# Substitutions in a minibinder against a DUF3168 domain-containing protein

A tryptophan is the most distinctive residue at this site on the target, a DUF3168 domain-containing protein. It sits on a strand, with two tyrosines and an aspartate nearby, and faces the sheet of a 72-residue minibinder. All structures and effects described here come from computation, not from laboratory measurement.

Target: MNILPVVPTLRADPNVTALLGNNPLKVFEDIAPTGTAFPYAVWSVVTANPENNLDCAANIDHVSFQIVVYDSNQKRAYDIRAAIRTSLEPYCYVTSIHPNHFERILDTNVFGRGFDANWWLDR

Starting binder: SALAELRRSAAAAFREPGLSIEELSARARRIEGFEFLKVIPRDLPDRVRYFIVFRSRRSGELEAVAKDNKKN

The predicted pose of the binder on its target:
Amino acid sequence: MNILPVVPTLRADPNVTALLGNNPLKVFEDIAPTGTAFPYAVWSVVTANPENNLDCAANIDHVSFQIVVYDSNQKRAYDIRAAIRTSLEPYCYVTSIHPNHFERILDTNVFGRGFDANWWLDR
Amino acid sequence: SALAELRRSAAAAFREPGLSIEELSARARRIEGFEFLKVIPRDLPDRVRYFIVFRSRRSGELEAVAKDNKKN
């Protein structure tokens, strides 16, 4: 179960769907399905902090998450991260931009471009 | 706690209904003990809820409070 509306938010943004597809949108929680073609993005919860108040029940109120774009094209990975950030940033607080990541897997270059952000859930 | 302290200061600072993002931001910058970071609006059917995000100067942790502006 997704505790953040990351996918619905991104699916509603044509600047994101132009880059990551639409139905399906290639944005996945935790892990992409085996064989997913580049580009795609993966997001995950890093921490979820319930509010410990004496006057109300604790719920998941403050969620720290990350999202990482994976691509074989370096410029495209950068551009997709920028589009995702622009799409999500009205709803959350971006705390850091990840260092550039690169690895060669077999004969394929894989670039990772991501950021950390914080989302407060309302109930 | 830091959140409880922030909530008390915010209740005083944001008492008036209908404050704009600009007004919320200006008042948030005056709250002692906290660094104002951002106002995040959340559009709901009958209100706009603003999360006003701070960093505690004492702990460095992120904290937020909510302020609702009712729609017509």
């Amino acid at each position: 179960m997704n505790i953040l509306p990351v996918v619905p938010t991104l699916r509603a943004d044509p600047n994101v769907t132009a880059l990551l597809g639409n139905n399906p949108l290639k944005v996945f929680e935790d892990i992409a399905p085996t064989g997913t073609a580049f580009p795609y993005a993966v997001w995950s919860v890093v921490t979820a902090n319930p509010e410990n108040n004496l006057d109300c029940a604790a719920n998941i109120d403050h969620v720290s998450f990350q999202i990482v774009v994976y691509d074989s094209n370096q410029k495209r990975a950068y551009d997709i991260r920028a589009a995702i950030r622009t799409s999500l940033e009205p709803y959350c607080y971006v705390t850091s931009i990840h260092p550039n990541h690169f690895e060669r897997i077999l004969d394929t270059n894989v670039f990772g471009r991501g950021f950390d952000a914080n989302w407060w859930l309302d109930r | 706690s830091a959140l409880a302290e922030l909530r008390r200061s915010a209740a005083a600072a944001f008492r008036e209904p209908g404050l704009s993002i600009e007004e919320l931001s200006a008042r948030a910058r005056r709250i002692e003990g906290f660094e104002f970071l951002k106002v995040i609006p959340r559009d709901l059917p009958d209100r706009v809820r603003y999360f006003i995000v701070f960093r505690s100067r004492r702990s460095g942790e992120l904290e937020a409070v909510a302020k609702d502006n009712k729609k017509n």

At the start, binder residues Ile40, Phe51, Val53, Leu62 and Ala64 surround that tryptophan, the target's Trp120. The binder's Lys38 and Arg42 hydrogen-bond to the target backbone, and its first helix reaches the target's Glu51 and Asn53. Each step modifies the current lead, meaning the best design so far, and is compared with it.

## Step 1: F51R

F51R is predicted to be tolerated, with no real gain. On the binder's second strand, Phe51 lies against the target's Trp120 and Asp122. Arginine keeps the Trp120 contact, reaches Ile60 and forms a salt bridge with Asp122. However, the binder's Arg42 loses its hydrogen bond to the Trp120 backbone, which may cancel the benefit. The lead is unchanged.

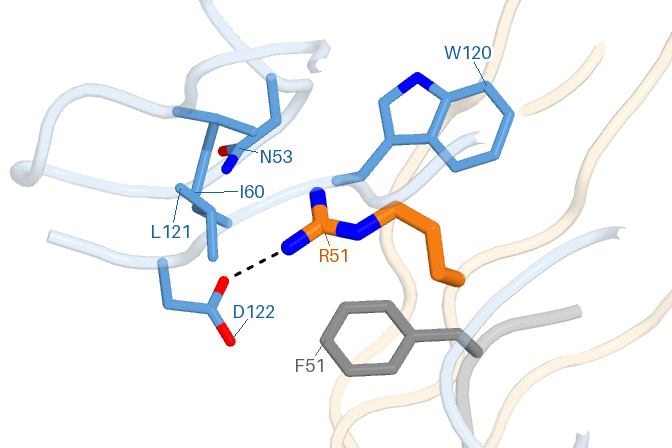
F51R near the target's Ile60, Trp120 and Asp122, with the old side chain gray, the new one orange and target residues blue. Throughout, dashed lines are the polar contacts of just the one model drawn; the discussion ignores those that don't recur across predictions.

## Step 2: F51R, V53L and L62I

Combining F51R, V53L and L62I is predicted to be severely damaging. All three positions, on the second and third strands, normally touch the target's Trp120, and the variant has no reliable binding mode. Since F51R alone is neutral, suspicion falls on the other two or on the combination. None is kept.

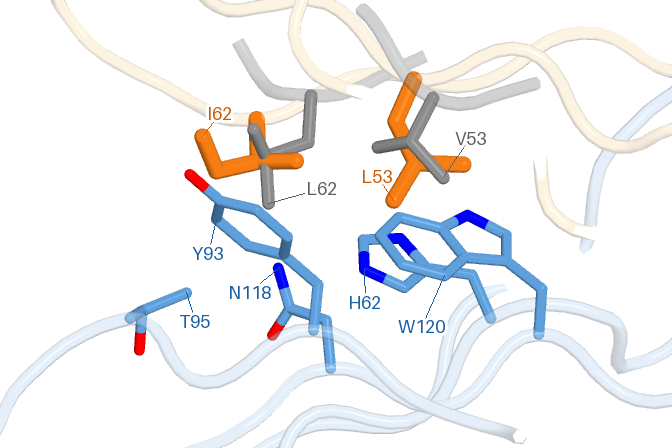
L62I and V53L beside the target's Tyr93, Asn118 and Trp120.

## Step 3: I40R

With I40R, the binder is predicted to bind far more weakly. Ile40, on the first strand, nestles against the target's Tyr91, Cys92 and Trp120. The arginine variant cannot be placed with confidence and is dropped. A long, charged side chain probably suits this largely nonpolar patch poorly.

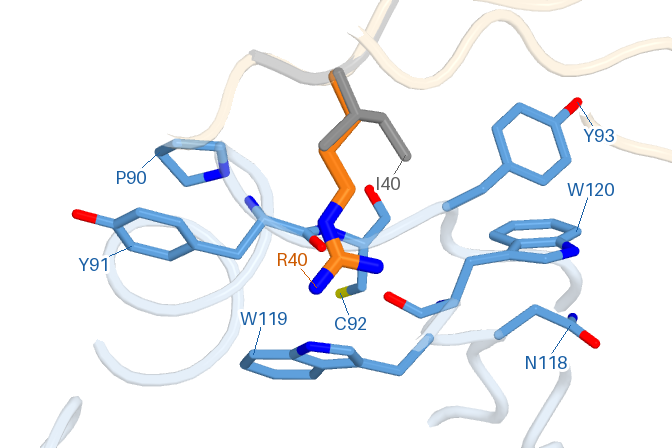
I40R laid onto the earlier design's pose, near the target's Tyr91, Cys92 and Trp120.

## Step 4: R7K, I40P and L62F

R7K, I40P and L62F together bring a large predicted loss in binding. They alter the first helix's hydrogen bond donor to the target's Asn53 and two side chains that rest on Trp120. No dependable complex emerges, so the lead stands. Proline lacks a backbone NH and often disrupts strands, but its effect is not isolated here.

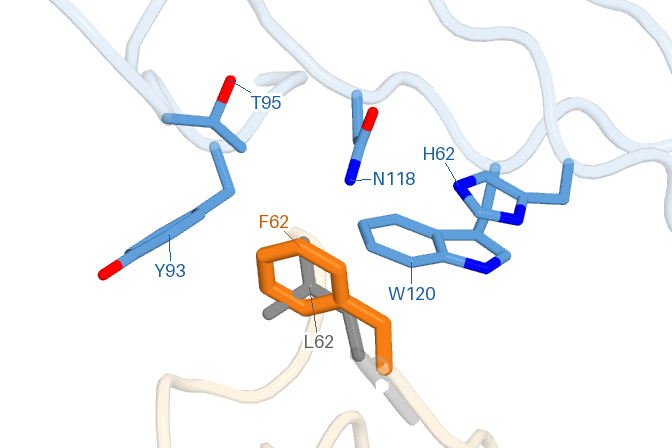
L62F beside the target's Tyr93, Thr95 and Trp120.

## Step 5: S25A and I40L

The pair S25A and I40L leaves predicted binding essentially unchanged. Position 25, in the second helix, makes no lasting target contact with either side chain. Leucine at 40 touches the target's Tyr91, Cys92 and Trp120 just as isoleucine does, suggesting that a similarly sized hydrophobe can fill the spot. The lead keeps its original residues.

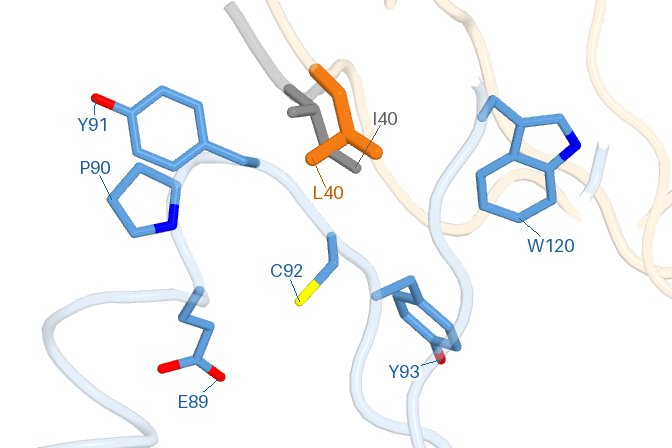
I40L against the target's Tyr91, Cys92 and Trp120.

## Step 6: R42Y and L62F

The variant with R42Y and L62F is predicted to bind more weakly. On the first strand, Arg42 bonds to the backbone of the target's Tyr91 and Trp120 and pairs with Asp122, whereas tyrosine merely rests against Asp122. Phenylalanine at 62 keeps the target's Tyr93 and adds Thr95, but gives up Asn118 and Trp120. Either loss could matter, and neither substitution is retained.

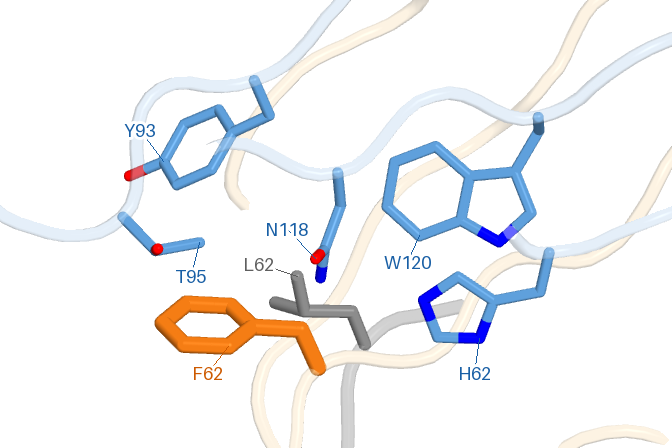
L62F among the target's Tyr93, Thr95, Asn118 and Trp120.

## Step 7: R7W, I40M and A64Q

R7W, I40M and A64Q are jointly predicted to be very damaging. Tryptophan replaces the arginine that bonds to the target's Asn53, while methionine and glutamine put longer side chains beside Trp120. Crowding is plausible, but without a trustworthy pose the cause stays open. The set is discarded.

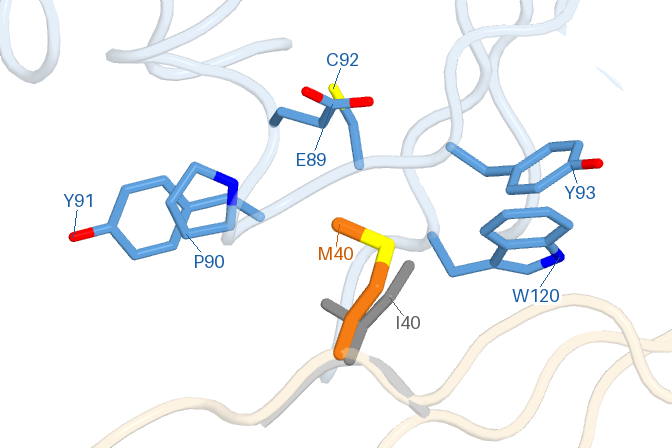
I40M laid onto the earlier design's pose, near the target's Tyr91, Cys92 and Trp120.

## Step 8: L3R and E63L

With L3R and E63L, the design is predicted to bind more tightly and becomes the current lead. In the first helix, Leu3 leans on the target's Glu51, which the new arginine only grazes. On the third strand, Glu63 has no consistent target contact, and leucine just brushes Trp120. Swapping in a positive charge and removing a negative one may suit this acidic site, though such faint contacts explain little.

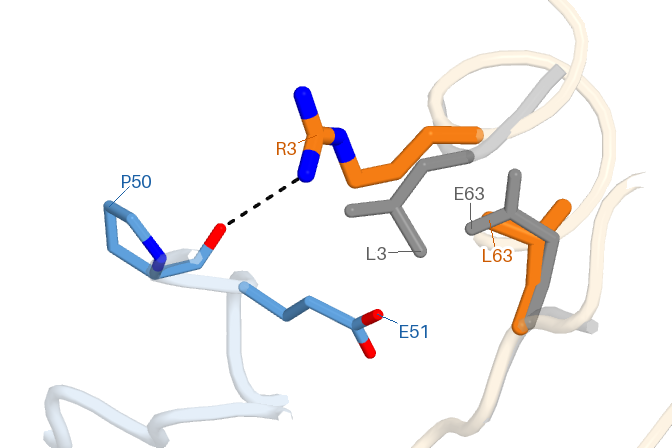
L3R and E63L with the target's Pro50 and Glu51, the old binder laid onto the new pose.

## Step 9: A66Q

A66Q makes no appreciable difference to predicted binding. This third-strand position only skims the target's Ile60, whether it holds alanine or glutamine. The longer side chain apparently has room but finds no useful partner, so Ala66 stays.

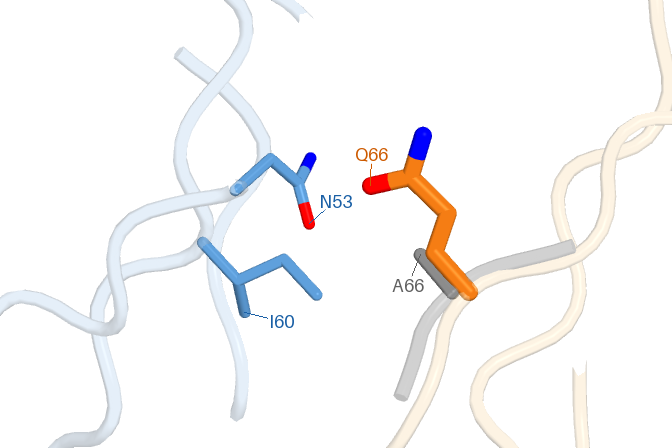
A66Q near the target's Asn53 and Ile60.

## Step 10: A64Q and D68E

A64Q with D68E is predicted to bind much more weakly. Both lie on the third strand, where Ala64 meets the target's Trp120 and Asp68 has no persistent contact. The variant's placement is uncertain, and it is rejected. A64Q also appears in step 7, hinting that position 64 is short of space, although neither step tests it alone.

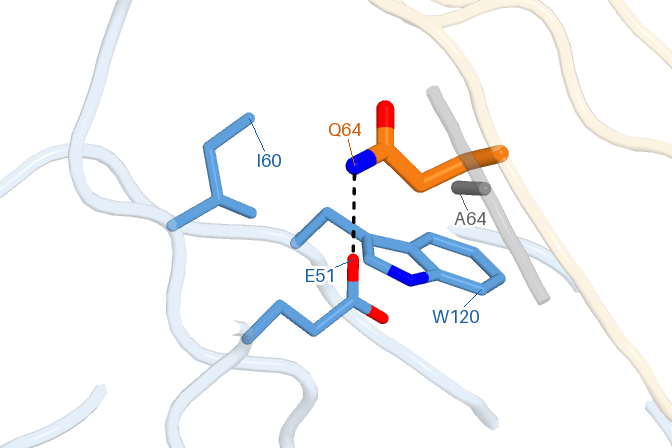
A64Q near the target's Glu51, Ile60 and Trp120.

## Step 11: F51I

F51I is predicted to be advantageous and is carried forward. In the current lead, Phe51 touches the target's Ile60 and Trp120, while isoleucine keeps only Trp120. The gains come elsewhere: the binder's Arg7 now lies against the target's Asn52 and bonds to the Asn53 backbone, and the binder's Phe14 meets the target's Leu54. The compact, strand-favoring isoleucine may let the binder settle closer to that loop.

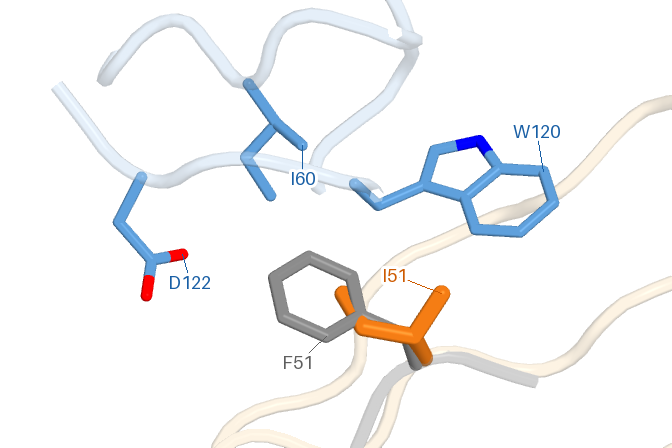
F51I beside the target's Ile60, Trp120 and Asp122.

## Step 12: R15P, R42Q and L62I

Adding R15P, R42Q and L62I gives a design predicted to bind more tightly, and it takes over as the lead. Loop position 15 has no regular target contact before or after. Gln42 preserves the hydrogen bond to the target's Trp120 backbone but loses the links to Tyr91 and Asp122. Ile62 stays on Trp120 while leaving Tyr93 and Asn118.

Elsewhere, the binder's Lys67 gains contact with the target's Leu54, and its Asp68 bonds to Asn53 as Arg7 lets go of that residue's backbone. No single substitution can be credited, but Arg42's salt bridge appears dispensable in this setting.

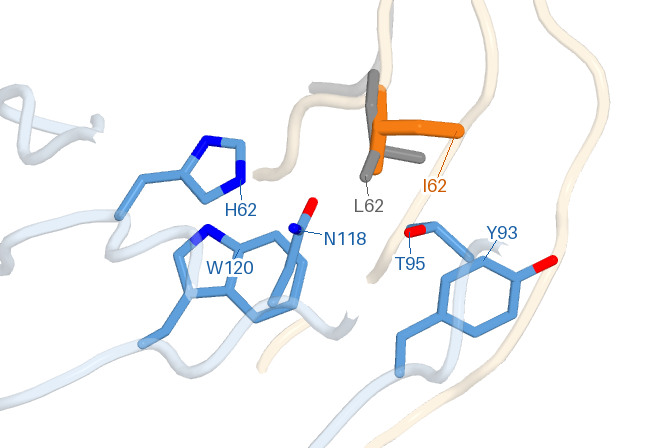
L62I near the target's Tyr93, Asn118 and Trp120.

## Step 13: R49N

R49N is predicted to be damaging. From the second strand, Arg49 lies along the target's Ile60 and forms a salt bridge with Asp122. Asparagine, shorter and uncharged, makes only glancing contact with these residues and Asn53. With Arg42 already gone, this charge pair may be especially valuable, and Arg49 remains.

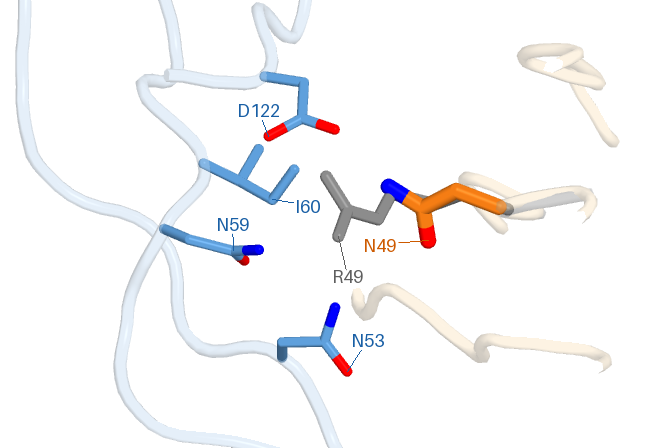
R49N near the target's Asn53, Ile60 and Asp122.

## Step 14: K38E, I40L and V65L

Together, K38E, I40L and V65L are predicted to weaken binding sharply, and all are dropped. On the first strand, Lys38 donates hydrogen bonds to the backbone of the target's Glu89 and Cys92, at the end of a helix. Glutamate cannot do this and retains only the Tyr93 contact. Leu40 loses the target's Tyr91, while third-strand Leu65 adds Asn52 to its Leu54 contact. Because I40L is tolerated in step 5, the charge reversal is the likeliest cause, though it is not tested alone.

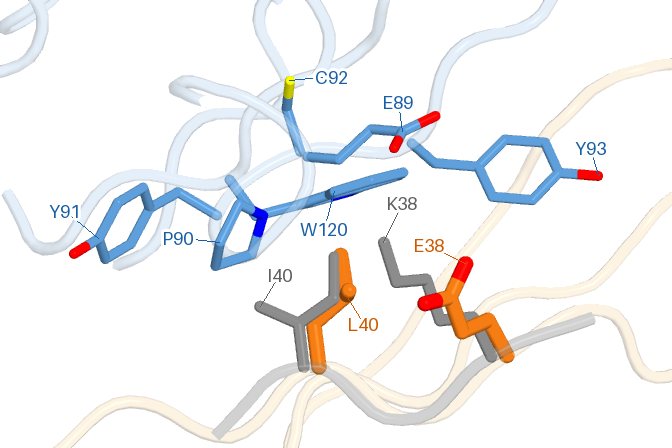
I40L and K38E beside the target's Glu89, Tyr91, Cys92 and Tyr93.

## Step 15: I62V, A64K and D68E

I62V, A64K and D68E yield a binder predicted to bind far more weakly. In the lead, Ile62 and Ala64 touch the target's Trp120, Ala64 also bonds through its backbone to Glu51, and Asp68 engages Asn53 and Asp55. No convincing complex is found for the variant, which is set aside. Enlarging position 64 is again a suspect, but the other changes may contribute.

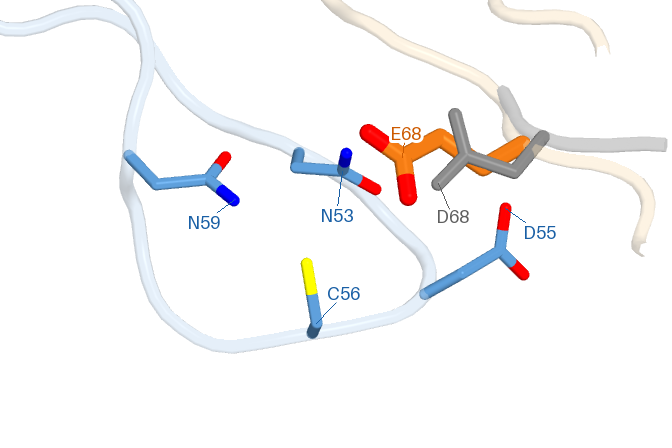
D68E laid onto the earlier design's pose, near the target's Asn53 and Asp55.

## Step 16: A64L

On its own, A64L is predicted to be highly damaging. Ala64 fits against the target's Glu51 and Trp120, and with leucine there the binder has no well-defined pose. Glutamine, lysine and leucine differ in chemistry, yet every variant carrying one of them here fares badly, so size is the probable problem. Ala64 is kept.

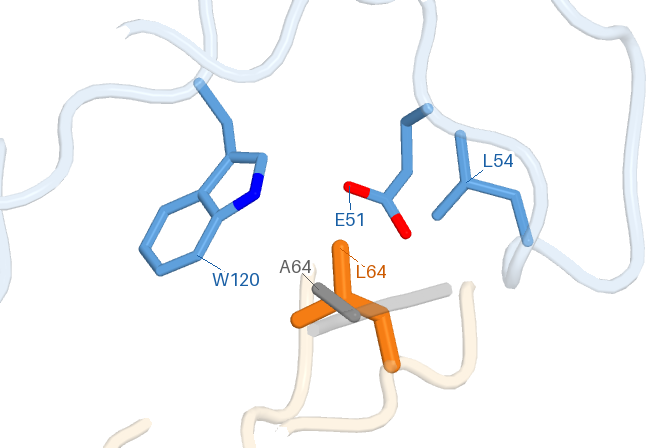
A64L near the target's Glu51, Leu54 and Trp120.

## The resulting design

The best design is the lead from step 12, carrying L3R, R15P, R42Q, F51I, L62I and E63L. It is predicted to bind much more tightly than the starting binder, and its interface is modelled with confidence.

Final binder: SARAELRRSAAAAFPEPGLSIEELSARARRIEGFEFLKVIPQDLPDRVRYIIVFRSRRSGEILAVAKDNKKN

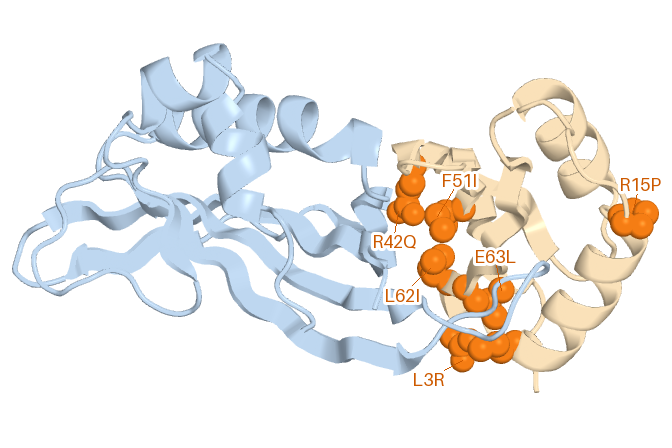
The final complex, with the target pale blue, the binder pale orange and side chains that differ from the start as orange spheres.

## What this target wants from a binder

The predictions favor compact hydrophobic side chains around the target's Trp120: isoleucine at binder positions 40, 51 and 62, valine at 53 and alanine at 64. Leucine can also serve at 40.

Around that core, the favored design places positive charges near polar partners. Binder Lys38 bonds to the backbone of the target's Glu89 and Cys92, while Arg49 pairs with Asp122, Arg3 with Glu51 and Lys67 with Asp55. Binder Gln42 bonds to the Trp120 backbone without needing a charge. The target's loop from Glu51 to Asp55 offers a further grip, with backbone hydrogen bonds to binder Ala66 and a Leu54 side chain covered by binder Ala10, Phe14 and Val65.

The predictions argue most clearly against enlarging Ala64, putting arginine at 40 or replacing Arg49 with a short, neutral residue. Glutamate at 38 and aromatics at 42 or 62 also look unfavorable, though that evidence comes only from combined substitutions.